A glutamate stands out from a helix at the centre of this site, with leucine and valine side chains beside it and a pair of arginines beyond them. It belongs to the target, a YCII-related domain-containing protein, and the binder is a helical minibinder of 85 residues. Nothing here has been tested at the bench: the structures and all effects on binding are a model's predictions.

Target sequence: MYIISLTYNAPLDEVENLLERHVTWLKRGYEQGVFVASGRKNPRTGGVILAKSVGREELDDFLKQDPFQAVANYEVIDFQPSMTVDAFAALSRI

Starting binder sequence: SVVDLKFALVYANEAIDLNEAARENALEEMQEVKRKGGPGARQKYQRLKRHVQSYLRRRKELKKRVAQLEKELPIEEAREAANSN

A model of the two together, with the target as the first chain:
């Protein structure tokens, strides 16, 4: 799976101006079956997206479409869970 | 749809959070401008104060939208559940 960390690099009012388009893009990621979870960081420095292992090039091409490219830096971690509780065993298979 | 309402809630809640953080930053800057003083400090303080008032109005709008969406979501969930049977 991929862990995608977004860190804001612009004033929060500029981030808010792009937020609706970002959420529209995010919805496409869920509809395509690529994204499995997403949310805000605490403290409010950015967000995190969890994605299926769809190939790094495909992921990067989709990330480039995110309007938040103008206001955030992205870090992508290729993560393979080796241990999970039974309720989250599917995390090792995405 | 349920999915559309869920994403509208995601947007509205994240917009409230960003608005609150921007307001907190403006309030902190207002205190620094007041403490530091100097040429143009009064004008900068008043500009920041207007931004804070604008953030508060936006927050009220977003809170009303969240309340409406929270009322609509369970109704739409029941409608989609009934249509699946």
């Amino acid at each position: 799976m991929y862990i995608i960390s977004l860190t804001y690099n612009a004033p929060l009012d500029e981030v808010e101006n792009l937020l609706e388009r970002h959420v529209t893009w995010l919805k496409r990621g869920y509809e395509q079956g690529v994204f499995v979870a997403s949310g805000r960081k605490n403290p409010r420095t950015g967000g995190v997206i969890l994605a299926k292992s769809v190939g790094r090039e495909e992921l990067d091409d989709f990330l480039k479409q995110d309007p938040f490219q103008a206001v955030a830096n992205y870090e992508v971690i290729d993560f393979q869970p080796s241990m999970t509780v039974d309720a989250f065993a599917a995390l090792s298979r995405i | 749809s349920v999915v559309d309402l869920k994403f509208a809630l995601v947007y509205a809640n994240e917009a409230i959070d960003l608005n609150e953080a921007a307001r907190e930053n403006a309030l902190e800057e207002m205190q620094e401008v007041k403490r530091k003083g100097g040429p143009g400090a009064r004008q900068k303080y008043q500009r920041l104060k207007r931004h804070v008032q604008s953030y508060l109005r936006r927050r009220k709008e977003l809170k009303k939208r969240v309340a409406q969406l929270e009322k609509e979501l369970p109704i739409e969930e029941a409608r989609e559940a009934a249509n699946s049977n």

At the start, the binder's first helix supplies most of the interface. Its Phe7 rests on target Val23, Lys27 and Tyr30, its Tyr11 on target Leu19, Glu20 and Val23, and its Leu18 on target Tyr8, Val15, Glu16 and Leu19. Binder Glu14 and Ala21 lie against target Leu19 and Arg44, respectively. Salt bridges run from binder Asp4 to target Lys27, from Asp17 to target Arg40 and Arg44, from Glu24 to target Arg44, and from Arg58, on the second helix, to target Glu16. Each step edits the best design so far, called the parent, and is judged against it.

Step 1 puts aspartate in place of Phe7 and glutamine in place of Asp17, and predicted affinity falls sharply. The variant cannot be placed on the target with confidence, so only the old contacts offer clues. Aspartate is a poor substitute for a ring lying on target Val23 and Tyr30, and glutamine lacks the charge that pairs with target Arg40 and Arg44. Either loss could be responsible.

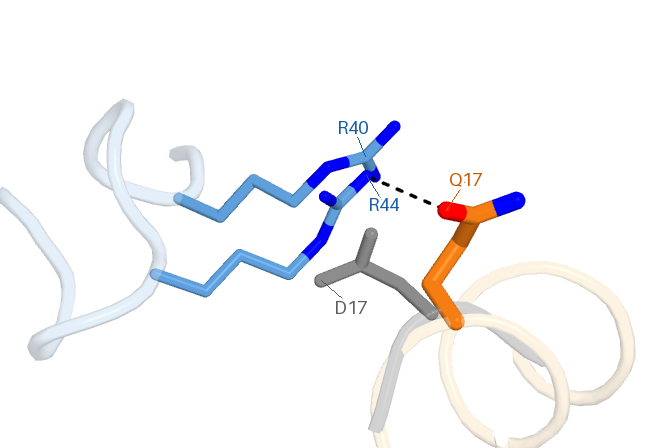
Glutamine in place of binder Asp17 beside target Arg40 and Arg44, with the old side chain in gray, the new one in orange and target residues in blue. Dashes in these pictures mark polar contacts in a single prediction; the text counts only contacts that most of the models share.

Step 2, lysine in place of Phe7 with glutamate in place of Arg58, is predicted to be strongly deleterious. No reliable binding arrangement emerges. Both edits plausibly bring like charges together, the lysine near target Lys27 and the glutamate near target Glu16, which is Arg58's salt-bridge partner in the parent.

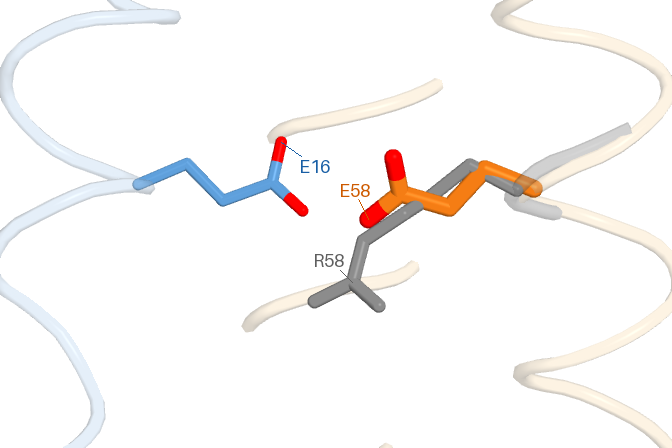
Glutamate in place of binder Arg58 near target Glu16, with the variant laid onto the earlier design's pose.

With arginine in place of Phe7 and isoleucine in place of Leu18, step 3 lowers predicted affinity a great deal. The model again settles on no trustworthy complex. Arginine trades a hydrophobic ring for a positive charge near target Lys27, while isoleucine keeps a hydrocarbon of different shape near target Val15 and Leu19. The first is the more drastic change chemically, but this step cannot separate them.

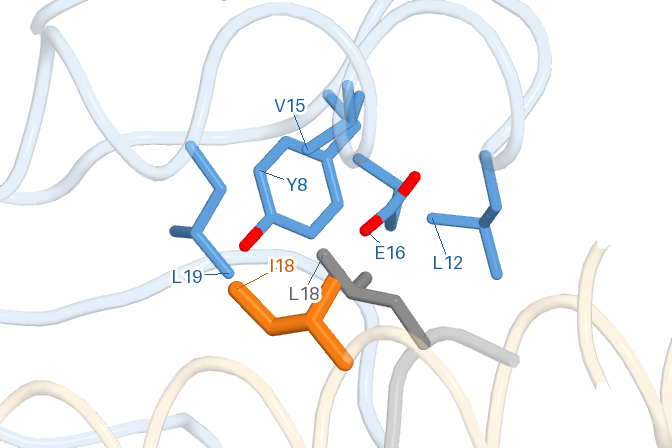
Isoleucine in place of binder Leu18, with target Tyr8, Leu12, Val15, Glu16 and Leu19.

Step 4 makes a single edit, lysine in place of Ala15, and predicted affinity falls. The alanine only grazes target Glu16 and Leu19, and the variant's placement is uncertain. A long, charged side chain may be hard to accommodate so close to the target helix, even with a glutamate nearby. The starting design remains the parent.

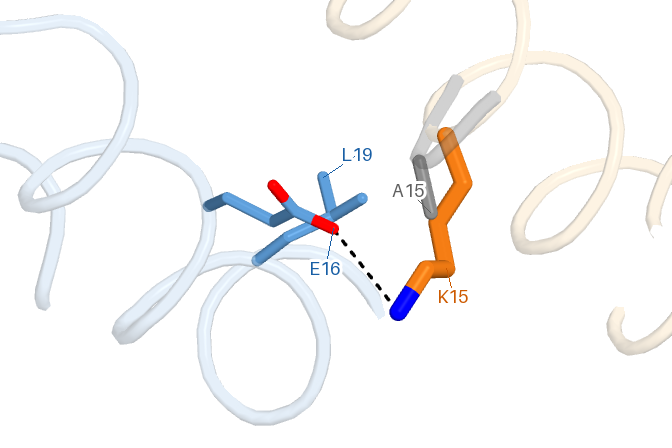
Lysine in place of binder Ala15, next to target Glu16 and Leu19.

Tryptophan in place of Phe7, in step 5, is predicted to be beneficial. The new ring keeps the contacts with target Val23, Lys27 and Tyr30 and also reaches target Leu26. The larger indole probably covers this mostly hydrophobic patch more completely, including the hydrocarbon stem of the lysine. Trp7 is carried forward in the new parent.

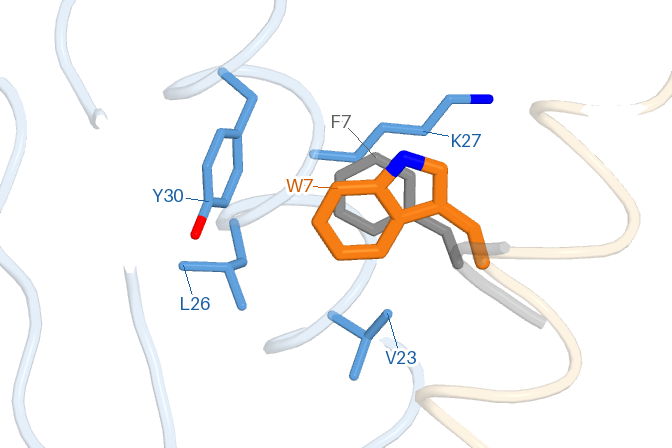
Tryptophan in place of binder Phe7, with target Val23, Leu26, Lys27 and Tyr30.

Step 6 puts lysine in place of Trp7 and aspartate in place of Leu62, and predicted affinity drops steeply. The binder adopts a different pose, in which neither new residue holds a lasting contact with the target. Losing the indole likely removes an anchor, and aspartate may be unwelcome near target Glu16, which Leu62 brushes in the parent.

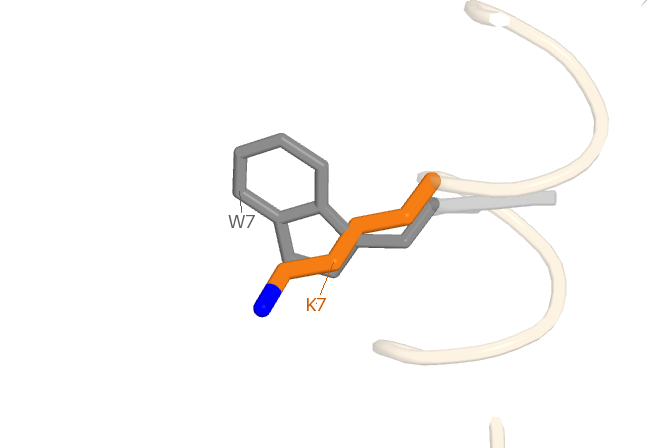
Lysine in place of binder Trp7, with the old binder laid onto the new pose and no target residue close enough to draw.

In step 7, methionine in place of Tyr11 is predicted to be deleterious. Methionine still lies against target Glu20 and Val23 but loses the tyrosine's contact with target Leu19. A broad, rigid ring seems to span this stretch of the target helix better than a thin, flexible chain.

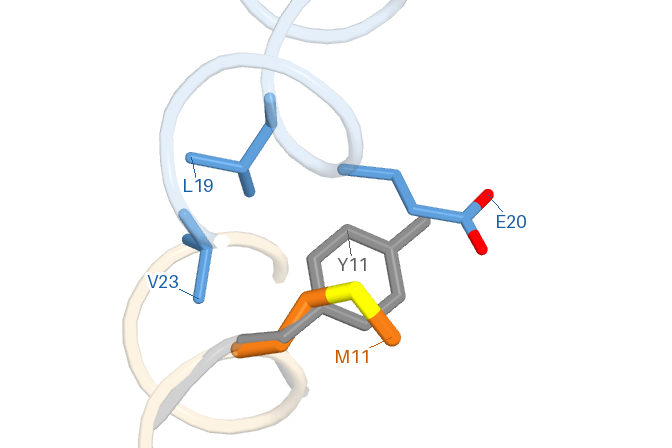
Methionine in place of binder Tyr11, with target Leu19, Glu20 and Val23.

Step 8 combines methionine in place of Trp7 with histidine in place of Arg58, and the predicted loss of affinity is large. The model offers no dependable pose. Methionine is hydrophobic but lacks the flat surface that tryptophan lays over target Val23, Leu26, Lys27 and Tyr30. Histidine, shorter than arginine and mostly uncharged, is unlikely to keep the salt bridge to target Glu16.

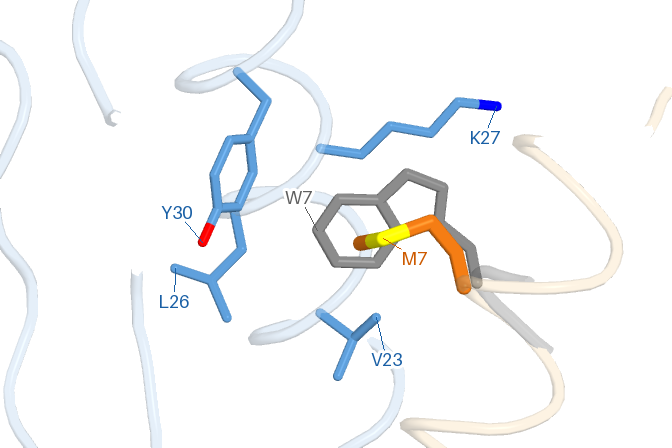
Methionine in place of binder Trp7, with target Val23, Leu26, Lys27 and Tyr30.

Phenylalanine in place of Trp7 and leucine in place of Tyr11 make up step 9, which is predicted to be strongly deleterious. Phenylalanine gives up target Leu26, undoing step 5. Leucine touches the same target residues as tyrosine, Leu19, Glu20 and Val23, yet the size of the fall suggests that it adds a cost of its own. Having the same neighbours need not mean fitting them equally well.

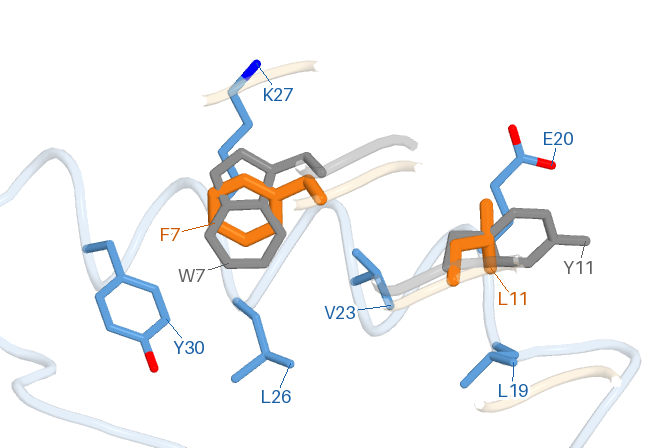
Phenylalanine in place of binder Trp7 and leucine in place of Tyr11, with target Leu19, Glu20, Val23, Leu26, Lys27 and Tyr30.

Step 10 puts leucine in place of the binder's Glu20 and glutamine in place of its Leu56, and predicted affinity rises. Neither position has a persistent contact with the target before or after. Elsewhere, binder Tyr55 gains a hydrogen bond to target Asp13. A subtle adjustment of the helices is possible, but the contacts do not show which edit helps or how. Both pass into the parent.

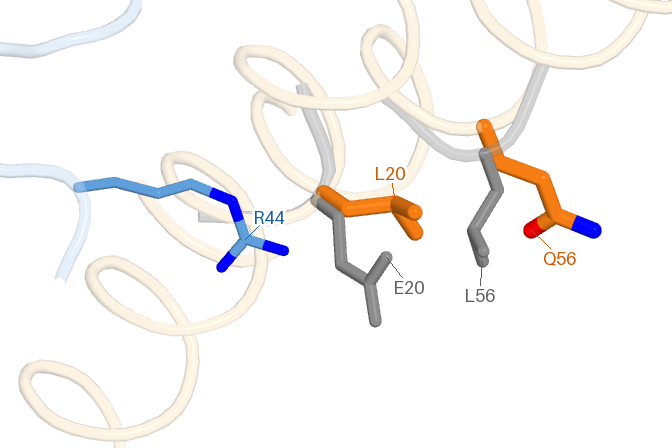
Leucine in place of binder Glu20 and glutamine in place of Leu56, with target Arg44.

Glutamine in place of Lys60, step 11, is predicted to be neutral. Neither side chain engages the target from this position on the second helix, which may be why removing the charge matters little. The parent keeps its lysine.

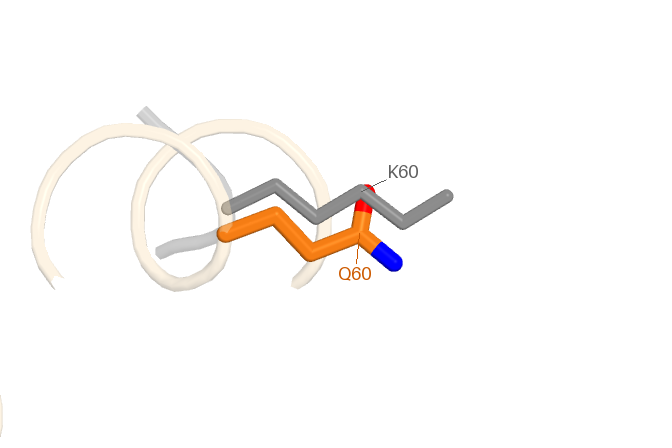
Glutamine in place of binder Lys60, with no target residue near enough to draw.

Step 12 brings threonine in place of Val3 and arginine in place of Gln68, leaving predicted affinity about the same. Threonine picks up a glancing contact with target Lys27, apparently too slight to matter, and position 68 stays out of the interface. Neither edit is kept.

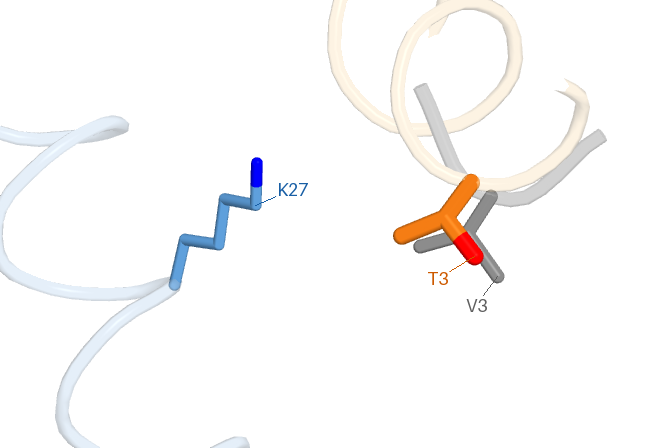
Threonine in place of binder Val3, near target Lys27.

With arginine in place of Ser54 in step 13, predicted affinity hardly moves. The serine has no regular partner on the target, and the arginine just reaches target Asp13 without forming a salt bridge. Opposite charges that merely come close often gain little in water. The parent is unchanged.

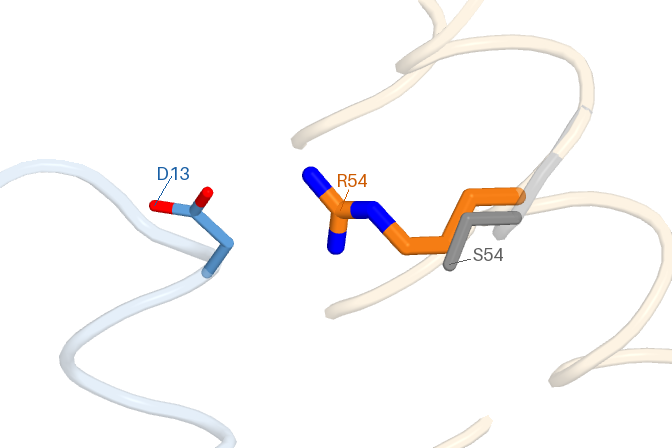
Arginine in place of binder Ser54, near target Asp13.

Step 14, tryptophan in place of Leu18 and histidine in place of Ala22, is predicted to be highly deleterious. In the parent, Leu18 nestles among target Tyr8, Val15, Glu16 and Leu19, while Ala22 skims target Leu12 and Asp13. The variant has no well-defined placement. Two bulkier side chains a helical turn apart may keep the binder from seating.

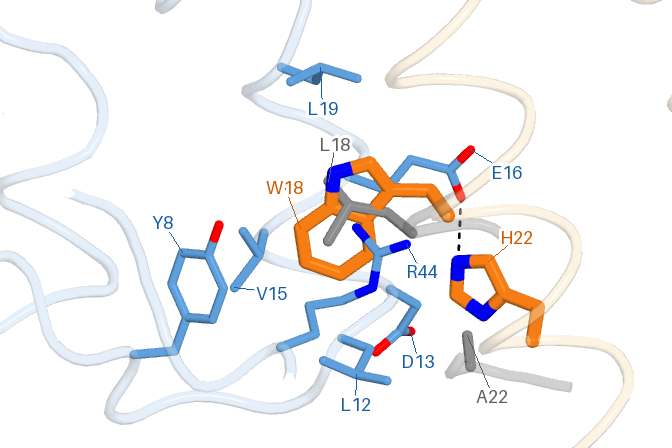
Tryptophan in place of binder Leu18 and histidine in place of Ala22, with target Tyr8, Leu12, Asp13, Val15, Glu16, Leu19 and Arg44.

Step 15 puts phenylalanine in place of Leu18 and tyrosine in place of Leu62, and predicted affinity falls. Phenylalanine keeps the leucine's neighbours and adds target Leu12, while tyrosine, like Leu62, only brushes target Glu16. Binder Asn19 gains a hydrogen bond to that glutamate. However, binder Asp17 loses its packing and salt bridge with target Arg44, and binder Tyr55 its hydrogen bond to target Asp13. The ring at position 18 may win local contact by displacing its surroundings.

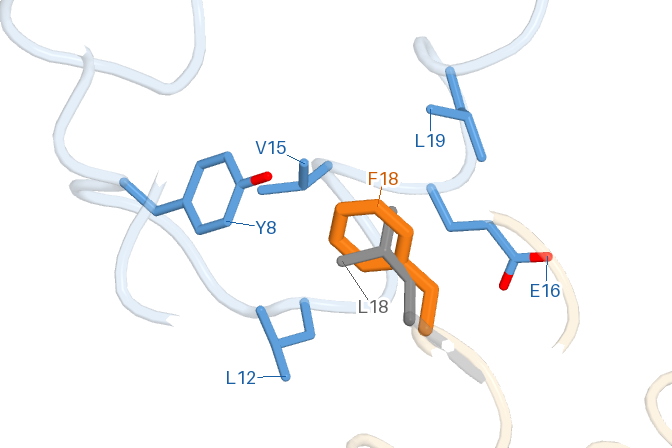
Phenylalanine in place of binder Leu18, with target Tyr8, Leu12, Val15, Glu16 and Leu19.

In step 16, glutamate in place of Asp4 together with arginine in place of Leu62 is predicted to be deleterious. Arginine turns a faint contact with target Glu16 into a salt bridge. The glutamate, despite keeping aspartate's charge, loses the bridge to target Lys27, and the hydrogen bond from binder Tyr55 to target Asp13 also goes. The new ion pair apparently fails to cover these losses.

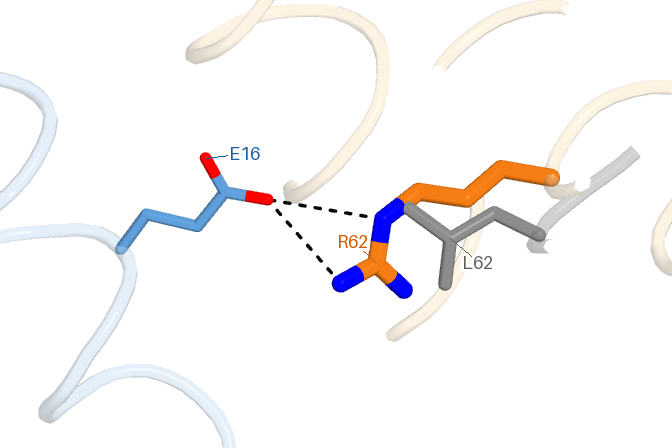
Arginine in place of binder Leu62, beside target Glu16.

Step 17 pairs lysine in place of Ala15 with histidine in place of Asn19, and predicted affinity declines. Both old residues touch the target only lightly. Lysine now lies against target Glu16 and Leu19 and forms a salt bridge with the glutamate, which histidine also contacts and hydrogen-bonds. Meanwhile binder Tyr55 loses both its packing and its hydrogen bond with target Asp13. Added bulk on the first helix may ease the second away from the target.

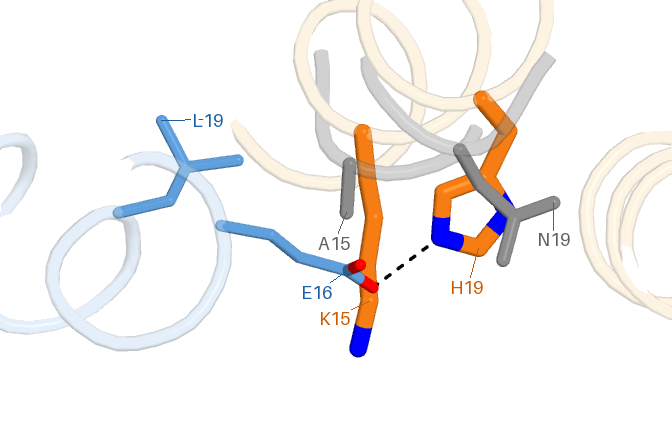
Lysine in place of binder Ala15 and histidine in place of Asn19, with target Glu16 and Leu19.

Alanine in place of Asp4 and isoleucine in place of Asp17, in step 18, cause a large fall in predicted affinity. Alanine loses the link to target Lys27. Isoleucine still rests against target Arg40 and Arg44 but cannot pair with their charges. These basic residues appear to need acidic partners, though each edit's share of the loss is unknown.

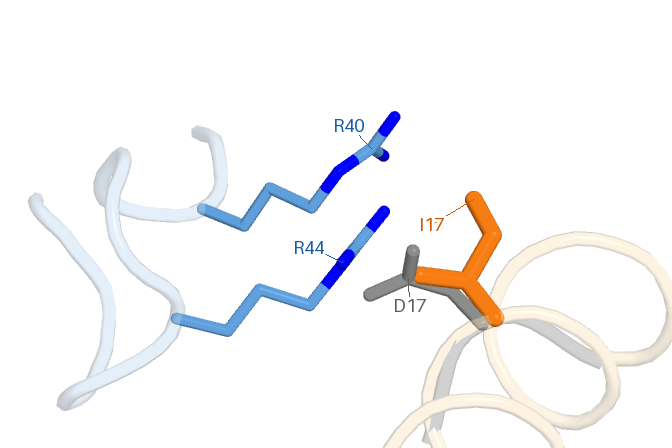
Isoleucine in place of binder Asp17, beside target Arg40 and Arg44.

Step 19 puts isoleucine in place of Leu18 and tyrosine in place of Leu62, and predicted affinity rises. Isoleucine exchanges target Tyr8 for Leu12 while keeping Val15, Glu16 and Leu19. Binder Tyr62 and Asn19 both now press against target Glu16 and hydrogen-bond to it, although binder Tyr55 loses its hydrogen bond to target Asp13. This variant differs from that of step 15 only at position 18, so with Tyr62 present the model prefers isoleucine to phenylalanine, perhaps because it lets the helices settle closer. Both edits are kept.

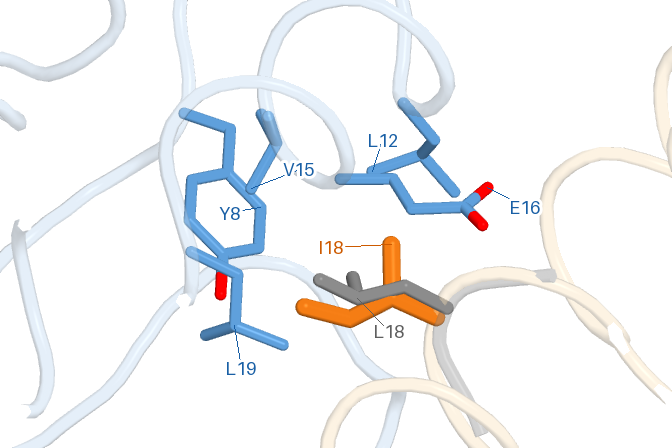
Isoleucine in place of binder Leu18, among target Tyr8, Leu12, Val15, Glu16 and Leu19.

The design from step 19 is the best overall, with a predicted affinity far above that of the start. It carries Trp7, Ile18, Leu20, Gln56 and Tyr62, and its interface is modelled with confidence.

Final binder sequence: SVVDLKWALVYANEAIDINLAARENALEEMQEVKRKGGPGARQKYQRLKRHVQSYQRRRKEYKKRVAQLEKELPIEEAREAANSN

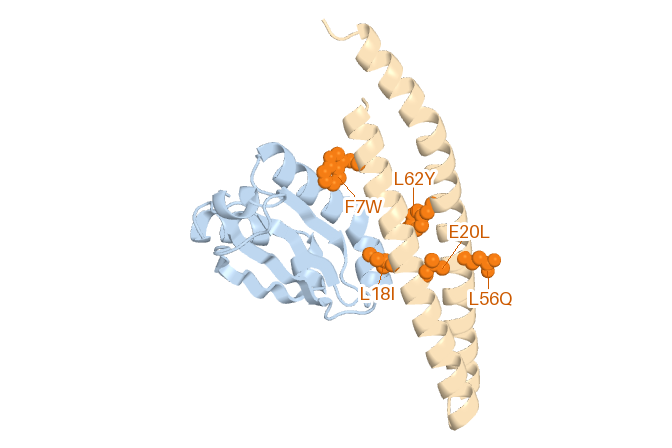
The whole final complex, with the target in pale blue, the binder in pale orange and side chains that differ from the start as orange spheres.

Against this target, the predictions favor a hydrophobic stripe at binder positions 7, 11 and 18. Position 7 does best with a large aromatic, tryptophan, covering target Val23, Leu26, Lys27 and Tyr30. At position 11, tyrosine is preferred to methionine, and probably to leucine, over target Leu19, Glu20 and Val23. Position 18 suits a medium-sized branched hydrocarbon, isoleucine or leucine, against target Val15 and Leu19.

Around the stripe, the predictions favor well-placed polar partners: aspartate at position 4 for target Lys27, and at position 17 for target Arg40 and Arg44. In the final design, binder Glu14 also pairs with target Arg40, and binder Tyr55 rests on target Asp13. Target Glu16 is best served by a salt bridge from binder Arg58 and hydrogen bonds from binder Asn19 and Tyr62.

The designs predicted to fare worse have a charged or non-aromatic residue at position 7, lysine at 15, an aromatic ring at 18, or a replacement for Asp4, Asp17 or Arg58, although most of that evidence comes from paired edits. Avoid judging an edit by its new contacts alone, since several variants gain a contact, lose established ones elsewhere and end with lower predicted affinity.